Side-chain substitutions in a nanobody modelled against a HicB family protein

The target is a HicB family protein from Bacillota, possibly a single domain of it.

Target sequence: MKLSYYAVFQYDSDGICISFPDVPPALTCADNEPDGMKYAEEALELALHGMPVDEVPQASSAGQIAVSENQKLFLITAQLEERNGKLFGKNVVEL

Starting nanobody, numbered sequentially along the chain: QVQLVESGGGLVQPGRSLRLSCAASGYSFPFPYMAWYRQAPGKQRELVASIYFDGDTKYADSVKGRFTISRDNGKNTVYLQMNSLKPEDTAVYYCNVNRPGYWGQGTQVTVSS

In silico complex, binder last:
Amino acid sequence: MKLSYYAVFQYDSDGICISFPDVPPALTCADNEPDGMKYAEEALELALHGMPVDEVPQASSAGQIAVSENQKLFLITAQLEERNGKLFGKNVVEL
Amino acid sequence: QVQLVESGGGLVQPGRSLRLSCAASGYSFPFPYMAWYRQAPGKQRELVASIYFDGDTKYADSVKGRFTISRDNGKNTVYLQMNSLKPEDTAVYYCNVNRPGYWGQGTQVTVSS
Repeated sequence: MKLSYYAVFQYDSDGICISFPDVPPALTCADNEPDGMKYAEEALELALHGMPVDEVPQASSAGQIAVSENQKLFLITAQLEERNGKLFGKNVVEL
Repeated sequence: QVQLVESGGGLVQPGRSLRLSCAASGYSFPFPYMAWYRQAPGKQRELVASIYFDGDTKYADSVKGRFTISRDNGKNTVYLQMNSLKPEDTAVYYCNVNRPGYWGQGTQVTVSS
């Protein structure tokens, strides 16, 4: 299944801090936008991995997310499978 | 609560090696980003090395070829192998997960004859 959430890319002097307002554990960083897109998808998959399907957060629209002048929104999509009522990320090492 | 426990610091002579470890607990899955920073007296904290869940790494120019970062995703542990230590590497070394996320208390590394 595909799950999409907006990431906030915050541009600082030493890089990009990436967070997901709807998925608080999904945090990462990057040196540039192309890497940011890759690492944001990884962070989202890691945060959703193992989550019960009925606990998956509702995604906010772009208009519901306040951004500052040094921030941009990017829609990030993670691909996960459902197994036994939980989400599984194919690129995540299971614990 | 995420807790970071650093170990492996100490006093060593120039040219010797140390291995730092940082175990993260209180989180149920691997962190996407783990890193080592250091701060020498009177200086700003600086990135030493970082590693992503997929294994991508980054190093400060001053440590390239001497230091190696690695991680054990099953244990939420990050390591820093520090070879060919120089007096300029003297600092408190901090473990970090998900900047500006969680930080450890730091471990002192002193390189002196």

None of these binders was made or assayed, so every structure and every effect on binding is a computed prediction.

Step 1. Y52M and D56E, both in CDR2, are together predicted to be damaging. In the starting design, binder Y52 hydrogen-bonds to the backbone of target C29 and lies against target Y39. Binder D56 forms a salt bridge with target K38 and a hydrogen bond to that same tyrosine. Methionine lacks the hydroxyl and glutamate carries its charge farther out, so either could upset this arrangement. The variant cannot be placed reliably, and the starting design stays.

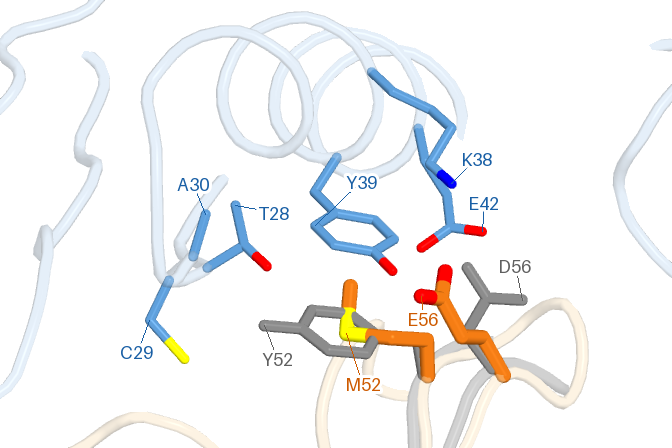
Y52M and D56E, overlaid on the earlier pose near target C29, K38 and Y39, with old side chains gray, new ones orange and target residues blue. Only one of the repeated predictions is pictured each time, with dashes for its possible hydrogen bonds; the description keeps to bonds found in a majority of the models.

Step 2. With F29Y and P32A in CDR1, the nanobody is more likely to bind, by the model. Binder Y29 keeps the phenylalanine's contacts with target P25 and A47, and binder A32 keeps the proline's contact with target A43. Both give up target L46, which binder P30 now touches. The loop may settle better on this nonpolar patch, though neither substitution can be credited alone. Both are carried forward.

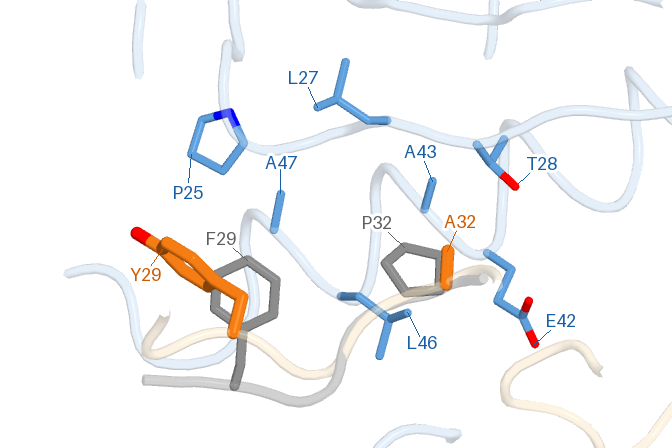
F29Y and P32A beside target P25, A43, L46 and A47.

Step 3. D56F in CDR2 is predicted to destabilize the complex severely relative to the best design so far. A phenyl ring can reproduce neither the aspartate's salt bridge with target K38 nor its hydrogen bond to target Y39. No dependable pose emerges, which suggests that this site needs polar pairing more than added hydrophobic surface. D56 stays.

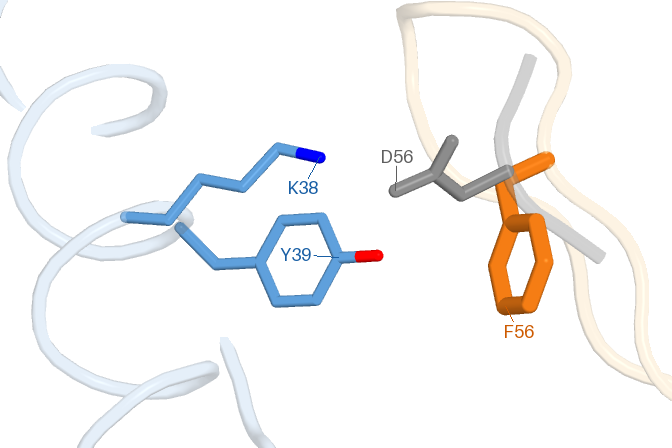
D56F beside target K38 and Y39.

Step 4. Combining Y33F in CDR1 with F53S in CDR2 is predicted to be highly damaging. Binder Y33 normally rests on target C29, while binder F53 covers target E42, L46 and V92. Losing that ring to a small serine seems a greater disruption than losing the hydroxyl at position 33, but the effects are not separated. The binding mode becomes uncertain, and the pair is dropped.

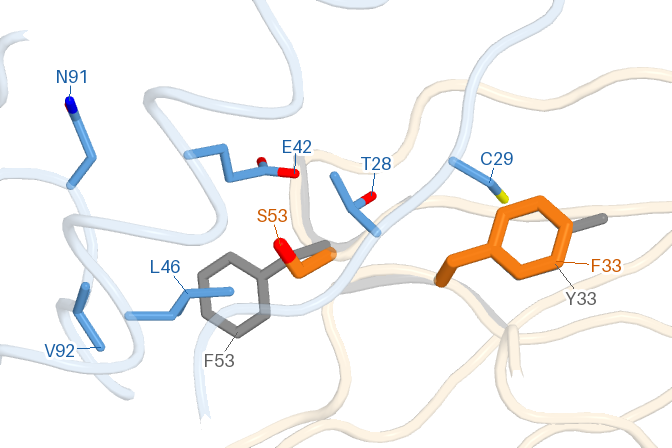
F53S and Y33F, overlaid on the earlier pose near target C29, E42, L46 and V92.

Step 5. The CDR1 pair A32Y and Y33R leaves the nanobody far less likely to bind, by the model. A large ring replaces the methyl group touching target A43, and a charged side chain replaces the ring on target C29. Crowding or a poorly accommodated charge could explain why no convincing pose is found. Neither substitution is kept.

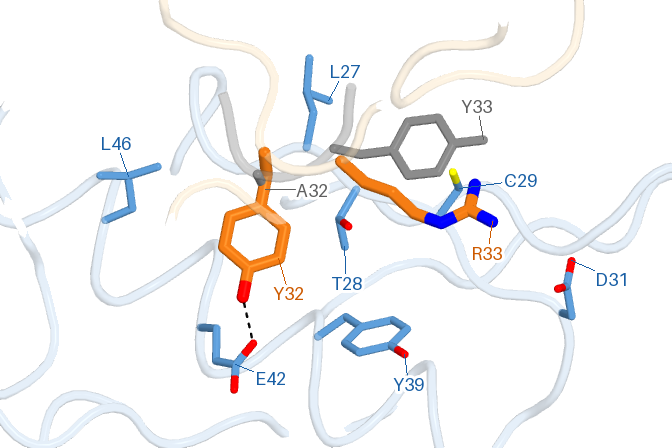
A32Y and Y33R near target L27, T28, C29 and L46.

Step 6. Y27F and Y29S in CDR1, with D56L in CDR2, are predicted to destabilize the complex greatly. Binder F27 touches target P24 and P25 but lacks the tyrosine's hydrogen bond to the P25 backbone. Binder S29 gives up the ring's packing on target P25 and A47, and binder L56 only grazes target Y39, with no salt bridge to target K38. The nanobody shifts, separating its P30 from target L46 and its F53 and D54 from target E42. The losses span both loops, and the set is discarded.

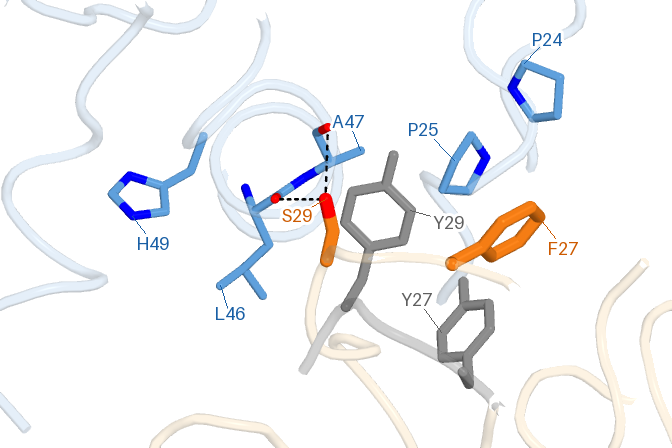
Y29S and Y27F near target P24, P25, L46 and A47.

Step 7. A32I, D56A and R99Q, one in each CDR, are jointly predicted to be very damaging. Isoleucine adds branched bulk beside target A43, and alanine removes the carboxylate that pairs with target K38. Glutamine replaces an arginine that hydrogen-bonds to the backbone of target D14 and touches target C29. Without a trustworthy pose the cost cannot be apportioned, and none is retained.

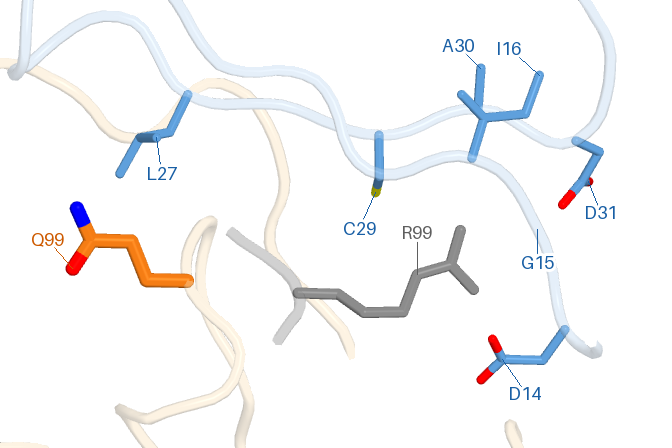
R99Q, overlaid on the earlier pose near target D14 and C29.

Step 8. A variant carrying Y29F in CDR1 and Y52N in CDR2 is much less likely to bind, by the model. It has no well-defined position on the target. Phenylalanine at binder position 29 packed against target P25 and A47 in the starting design, so suspicion falls mainly on Y52N. Asparagine is probably too short to bond to the backbone of target C29 while also covering target Y39. Both tyrosines stay.

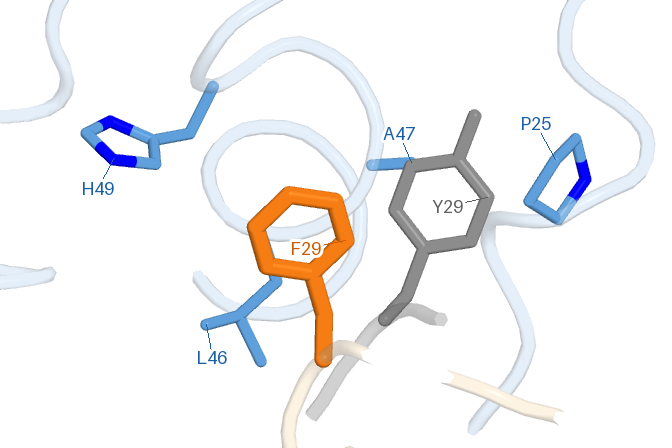
Y29F, overlaid on the earlier pose near target P25, L46 and A47.

Step 9. On its own, A32L in CDR1 is predicted to be severely damaging. Alanine fits against A43 in a target helix, whereas the leucine variant cannot be positioned with confidence. Since both side chains are nonpolar, the likely problem is a lack of room. A32 is kept.

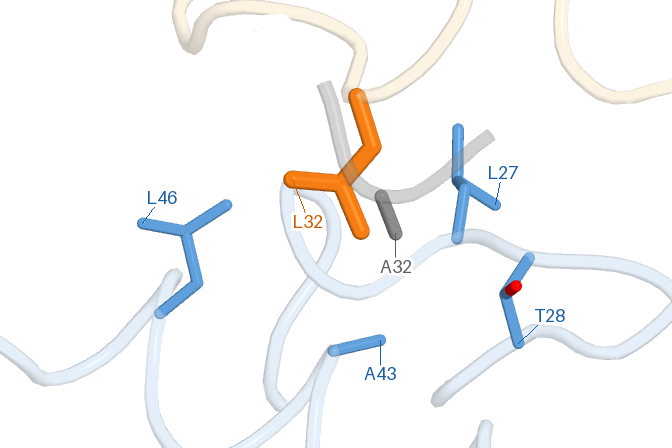
A32L near target L27, T28, A43 and L46.

Step 10. F31W in CDR1 and F53T in CDR2 are predicted to destabilize the complex sharply. Binder F31 only brushes target L46, so it offers little contact for a larger ring to build on. Threonine, like serine in step 4, is probably too small to span target E42, L46 and V92 as binder F53 does. The pose is unresolved, and the pair is set aside.

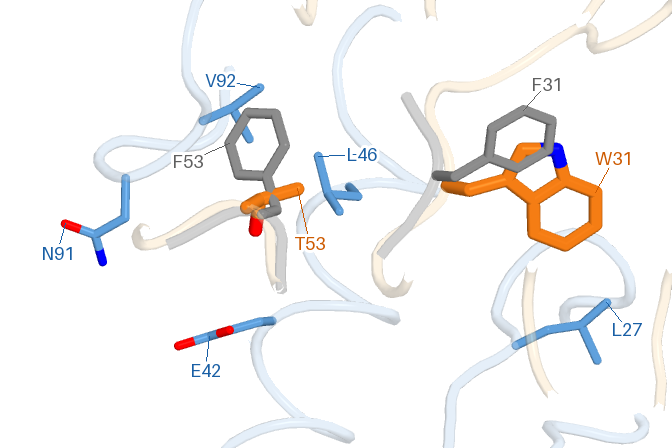
F53T and F31W near target L27, E42, L46 and V92.

Step 11. Y52F in CDR2 makes the nanobody far less likely to bind, by the model. The ring still lies against target C29 and Y39, but the hydrogen bond to the C29 backbone disappears. New contacts from binder F53 and N73 to target L95 do not compensate. Because only a hydroxyl is removed, this step points to that bond to the target strand as an important anchor. Y52 stays.

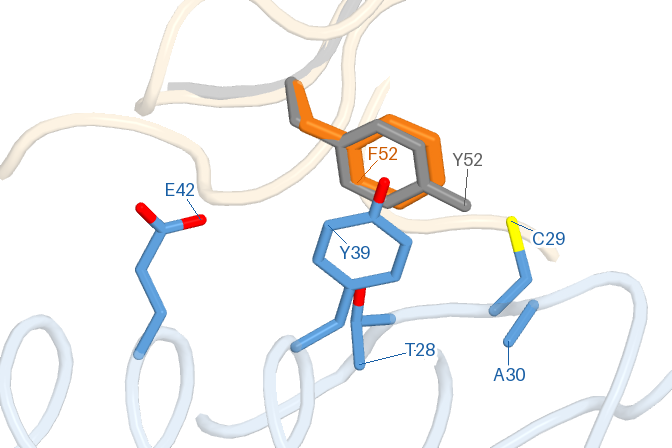
Y52F beside target T28, C29 and Y39.

Step 12. F53Y and D54G in CDR2, together with G101Y in CDR3, are predicted to be advantageous. Binder Y53 preserves the packing on target E42, L46 and V92 and adds a hydrogen bond to the backbone of target V93. Binder G54 keeps the backbone hydrogen bond to target E42 while removing a negative charge that sat close to that glutamate. Binder Y101 reaches target L27, where glycine made no lasting contact.

Elsewhere, binder N76 meets target L95, and binder R99 trades packing on target C29 for packing on target D14. Each substitution has a plausible benefit, but their shares are unknown. All three enter the best design so far.

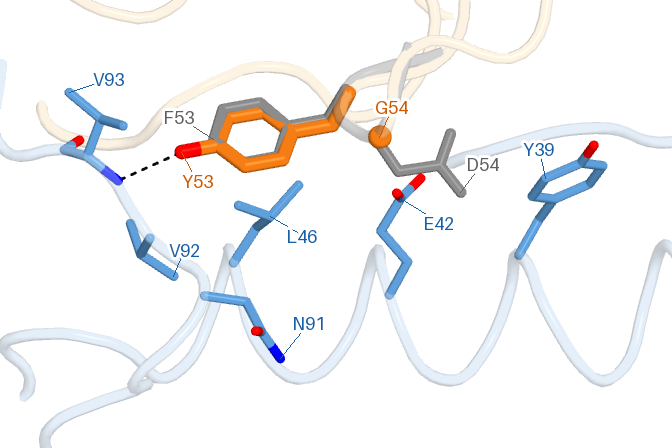
F53Y and D54G near target E42, L46, V92 and V93.

Step 13. A32P in CDR1, with Y52F and Y53F in CDR2, is predicted to be strongly damaging. Proline widens the contact from target A43 to include target L27, T28 and L46. The phenylalanines keep their packing but lose the hydrogen bonds to the backbone of target C29 and V93. Binder D56 also stops packing against target Y39, and binder N76 leaves target L95. Given step 11, Y52F may explain much of the decline. The set is rejected.

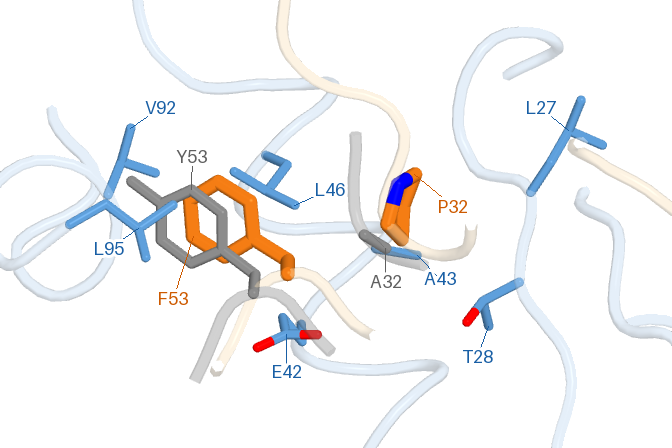
Y53F and A32P near target L27, A43, L46 and V92.

Step 14. A32R in CDR1 is predicted to destabilize the complex substantially. It puts a long, charged side chain where alanine meets target A43, and no credible pose results. The negative charge of nearby target E42 brings no apparent rescue. As with leucine in step 9, a tight site is the simplest explanation, and alanine remains.

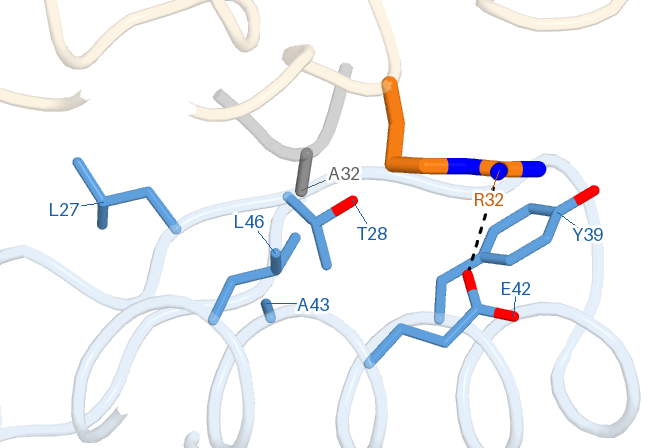
A32R near target Y39, E42, A43 and L46.

Step 15. With Y53R in CDR2 and Y101E and Y102F in CDR3, the nanobody is much less likely to bind, by the model. Charged residues replace the ring that covers target L46 and V92 and the ring that rests on target L27, probably a poor match for these nonpolar surfaces. Binder Y102 has only a glancing contact with target L27 to lose. The variant's placement is unclear, and none of the three is adopted.

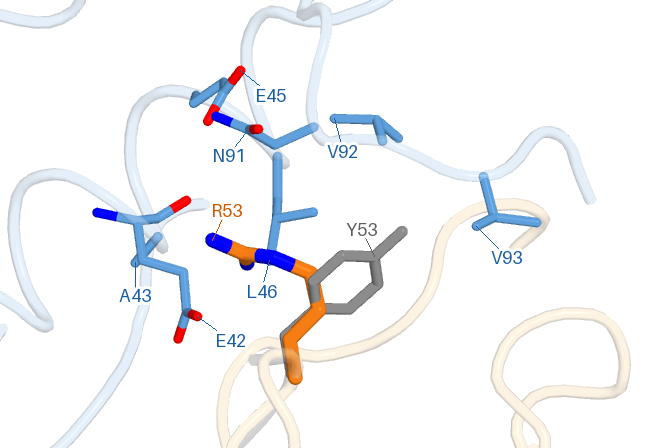
Y53R, overlaid on the earlier pose near target E42, L46, V92 and V93.

Step 16. K58R in CDR2 is predicted to be tolerated, with essentially no net change. Arginine maintains the lysine's salt bridge with target D31, and also pairs with target D35 and hydrogen-bonds to target Y39. Either positive side chain appears to suit this acidic patch, and the contacts do not explain why the additions bring no gain. The best design so far keeps K58.

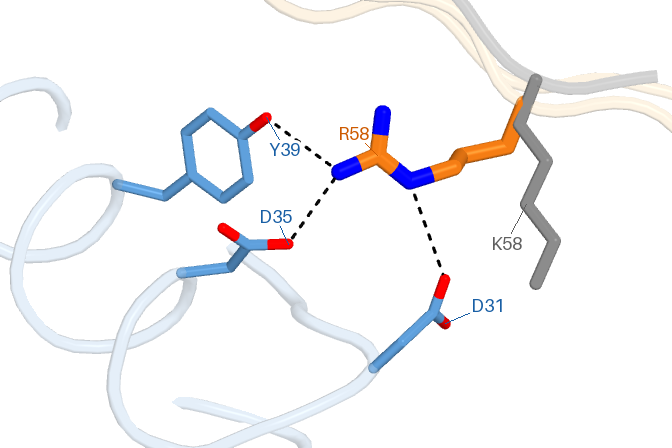
K58R beside target D31, D35 and Y39.

Step 17. Y52R and D56T in CDR2, with N98G in CDR3, are predicted to destabilize the complex. Binder R52 retains the bond to the backbone of target C29 and the packing on target Y39, and adds a hydrogen bond to target T28. However, binder T56 holds neither target K38 nor Y39, and binder G98 only skims target L27, against which the asparagine packed.

The pose shifts, bringing binder Y27 against target P25 and binder Y33 against target T28. It also pulls binder Y53 and G54 off target E42 and binder N76 off target L95. The losses seem to outweigh the gains, and the set is dropped.

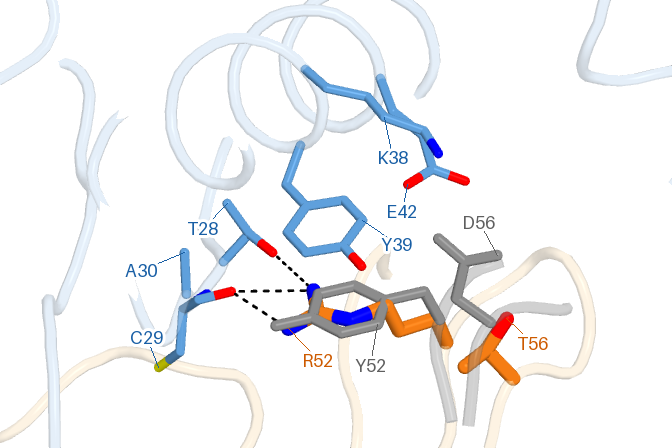
Y52R and D56T near target T28, C29, K38 and Y39.

Step 18. S28M and Y33P in CDR1, combined with Y53L in CDR2, are predicted to be highly damaging. Binder S28 makes only marginal contact with target L95. Proline removes the ring on target C29 and restricts the loop backbone, while leucine cannot supply the tyrosine's hydrogen bond to target V93. No reliable pose is available to distinguish these effects, and all three are discarded.

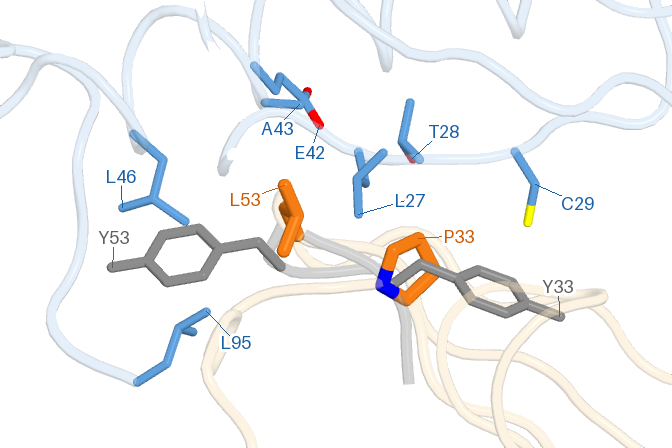
Y53L and Y33P near target C29, E42, L46 and L95.

Step 19. R99Y in CDR3 is predicted to stabilize the complex. The arginine lies against target D14 and hydrogen-bonds to its backbone. Tyrosine also hydrogen-bonds to target D14 and brings its ring against target C17. A positive charge therefore seems unnecessary here, and the added nonpolar contact may account for the gain. The substitution is kept.

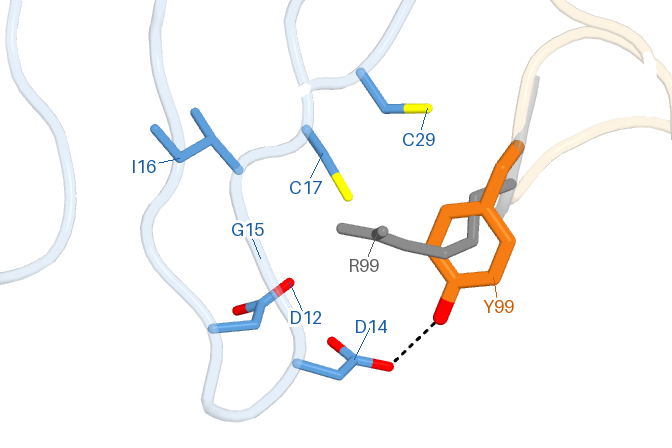
R99Y near target D12, D14 and C17.

The best design overall carries F29Y, P32A, F53Y, D54G, R99Y and G101Y. By the model, it is far more likely to bind than the starting nanobody, and its interface is predicted with confidence.

Final sequence: QVQLVESGGGLVQPGRSLRLSCAASGYSYPFAYMAWYRQAPGKQRELVASIYYGGDTKYADSVKGRFTISRDNGKNTVYLQMNSLKPEDTAVYYCNVNYPYYWGQGTQVTVSS

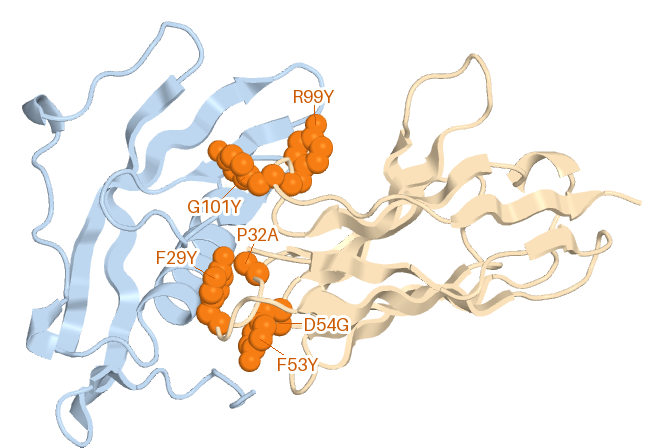
The final complex, with the target pale blue, the binder pale orange and side chains that differ from the start shown as orange spheres.

Against this target, the predictions favor tyrosines that combine packing with a hydrogen bond. Binder Y52 needs its hydroxyl for the backbone of target C29, and binder Y99 engages target D14 and C17. Binder Y53 covers target E42, L46 and V92 while bonding to target V93. Rings at binder positions 29, 33 and 101 rest on target P25, C29 and L27, respectively, although positions 29, 33, 53 and 101 were only ever changed alongside others.

The predictions also favor a small residue at binder position 32, facing target A43, and complementary charges in CDR2: aspartate at 56 for target K38 and Y39, and lysine or arginine at 58 for target D31. Glycine at binder position 54 keeps a backbone bond to target E42 without a competing negative charge, though its benefit is not isolated. The changes to avoid are bulk at binder position 32, loss of the hydroxyl at 52, loss of the aspartate at 56 and, less certainly, loss of the aromatic ring at 53.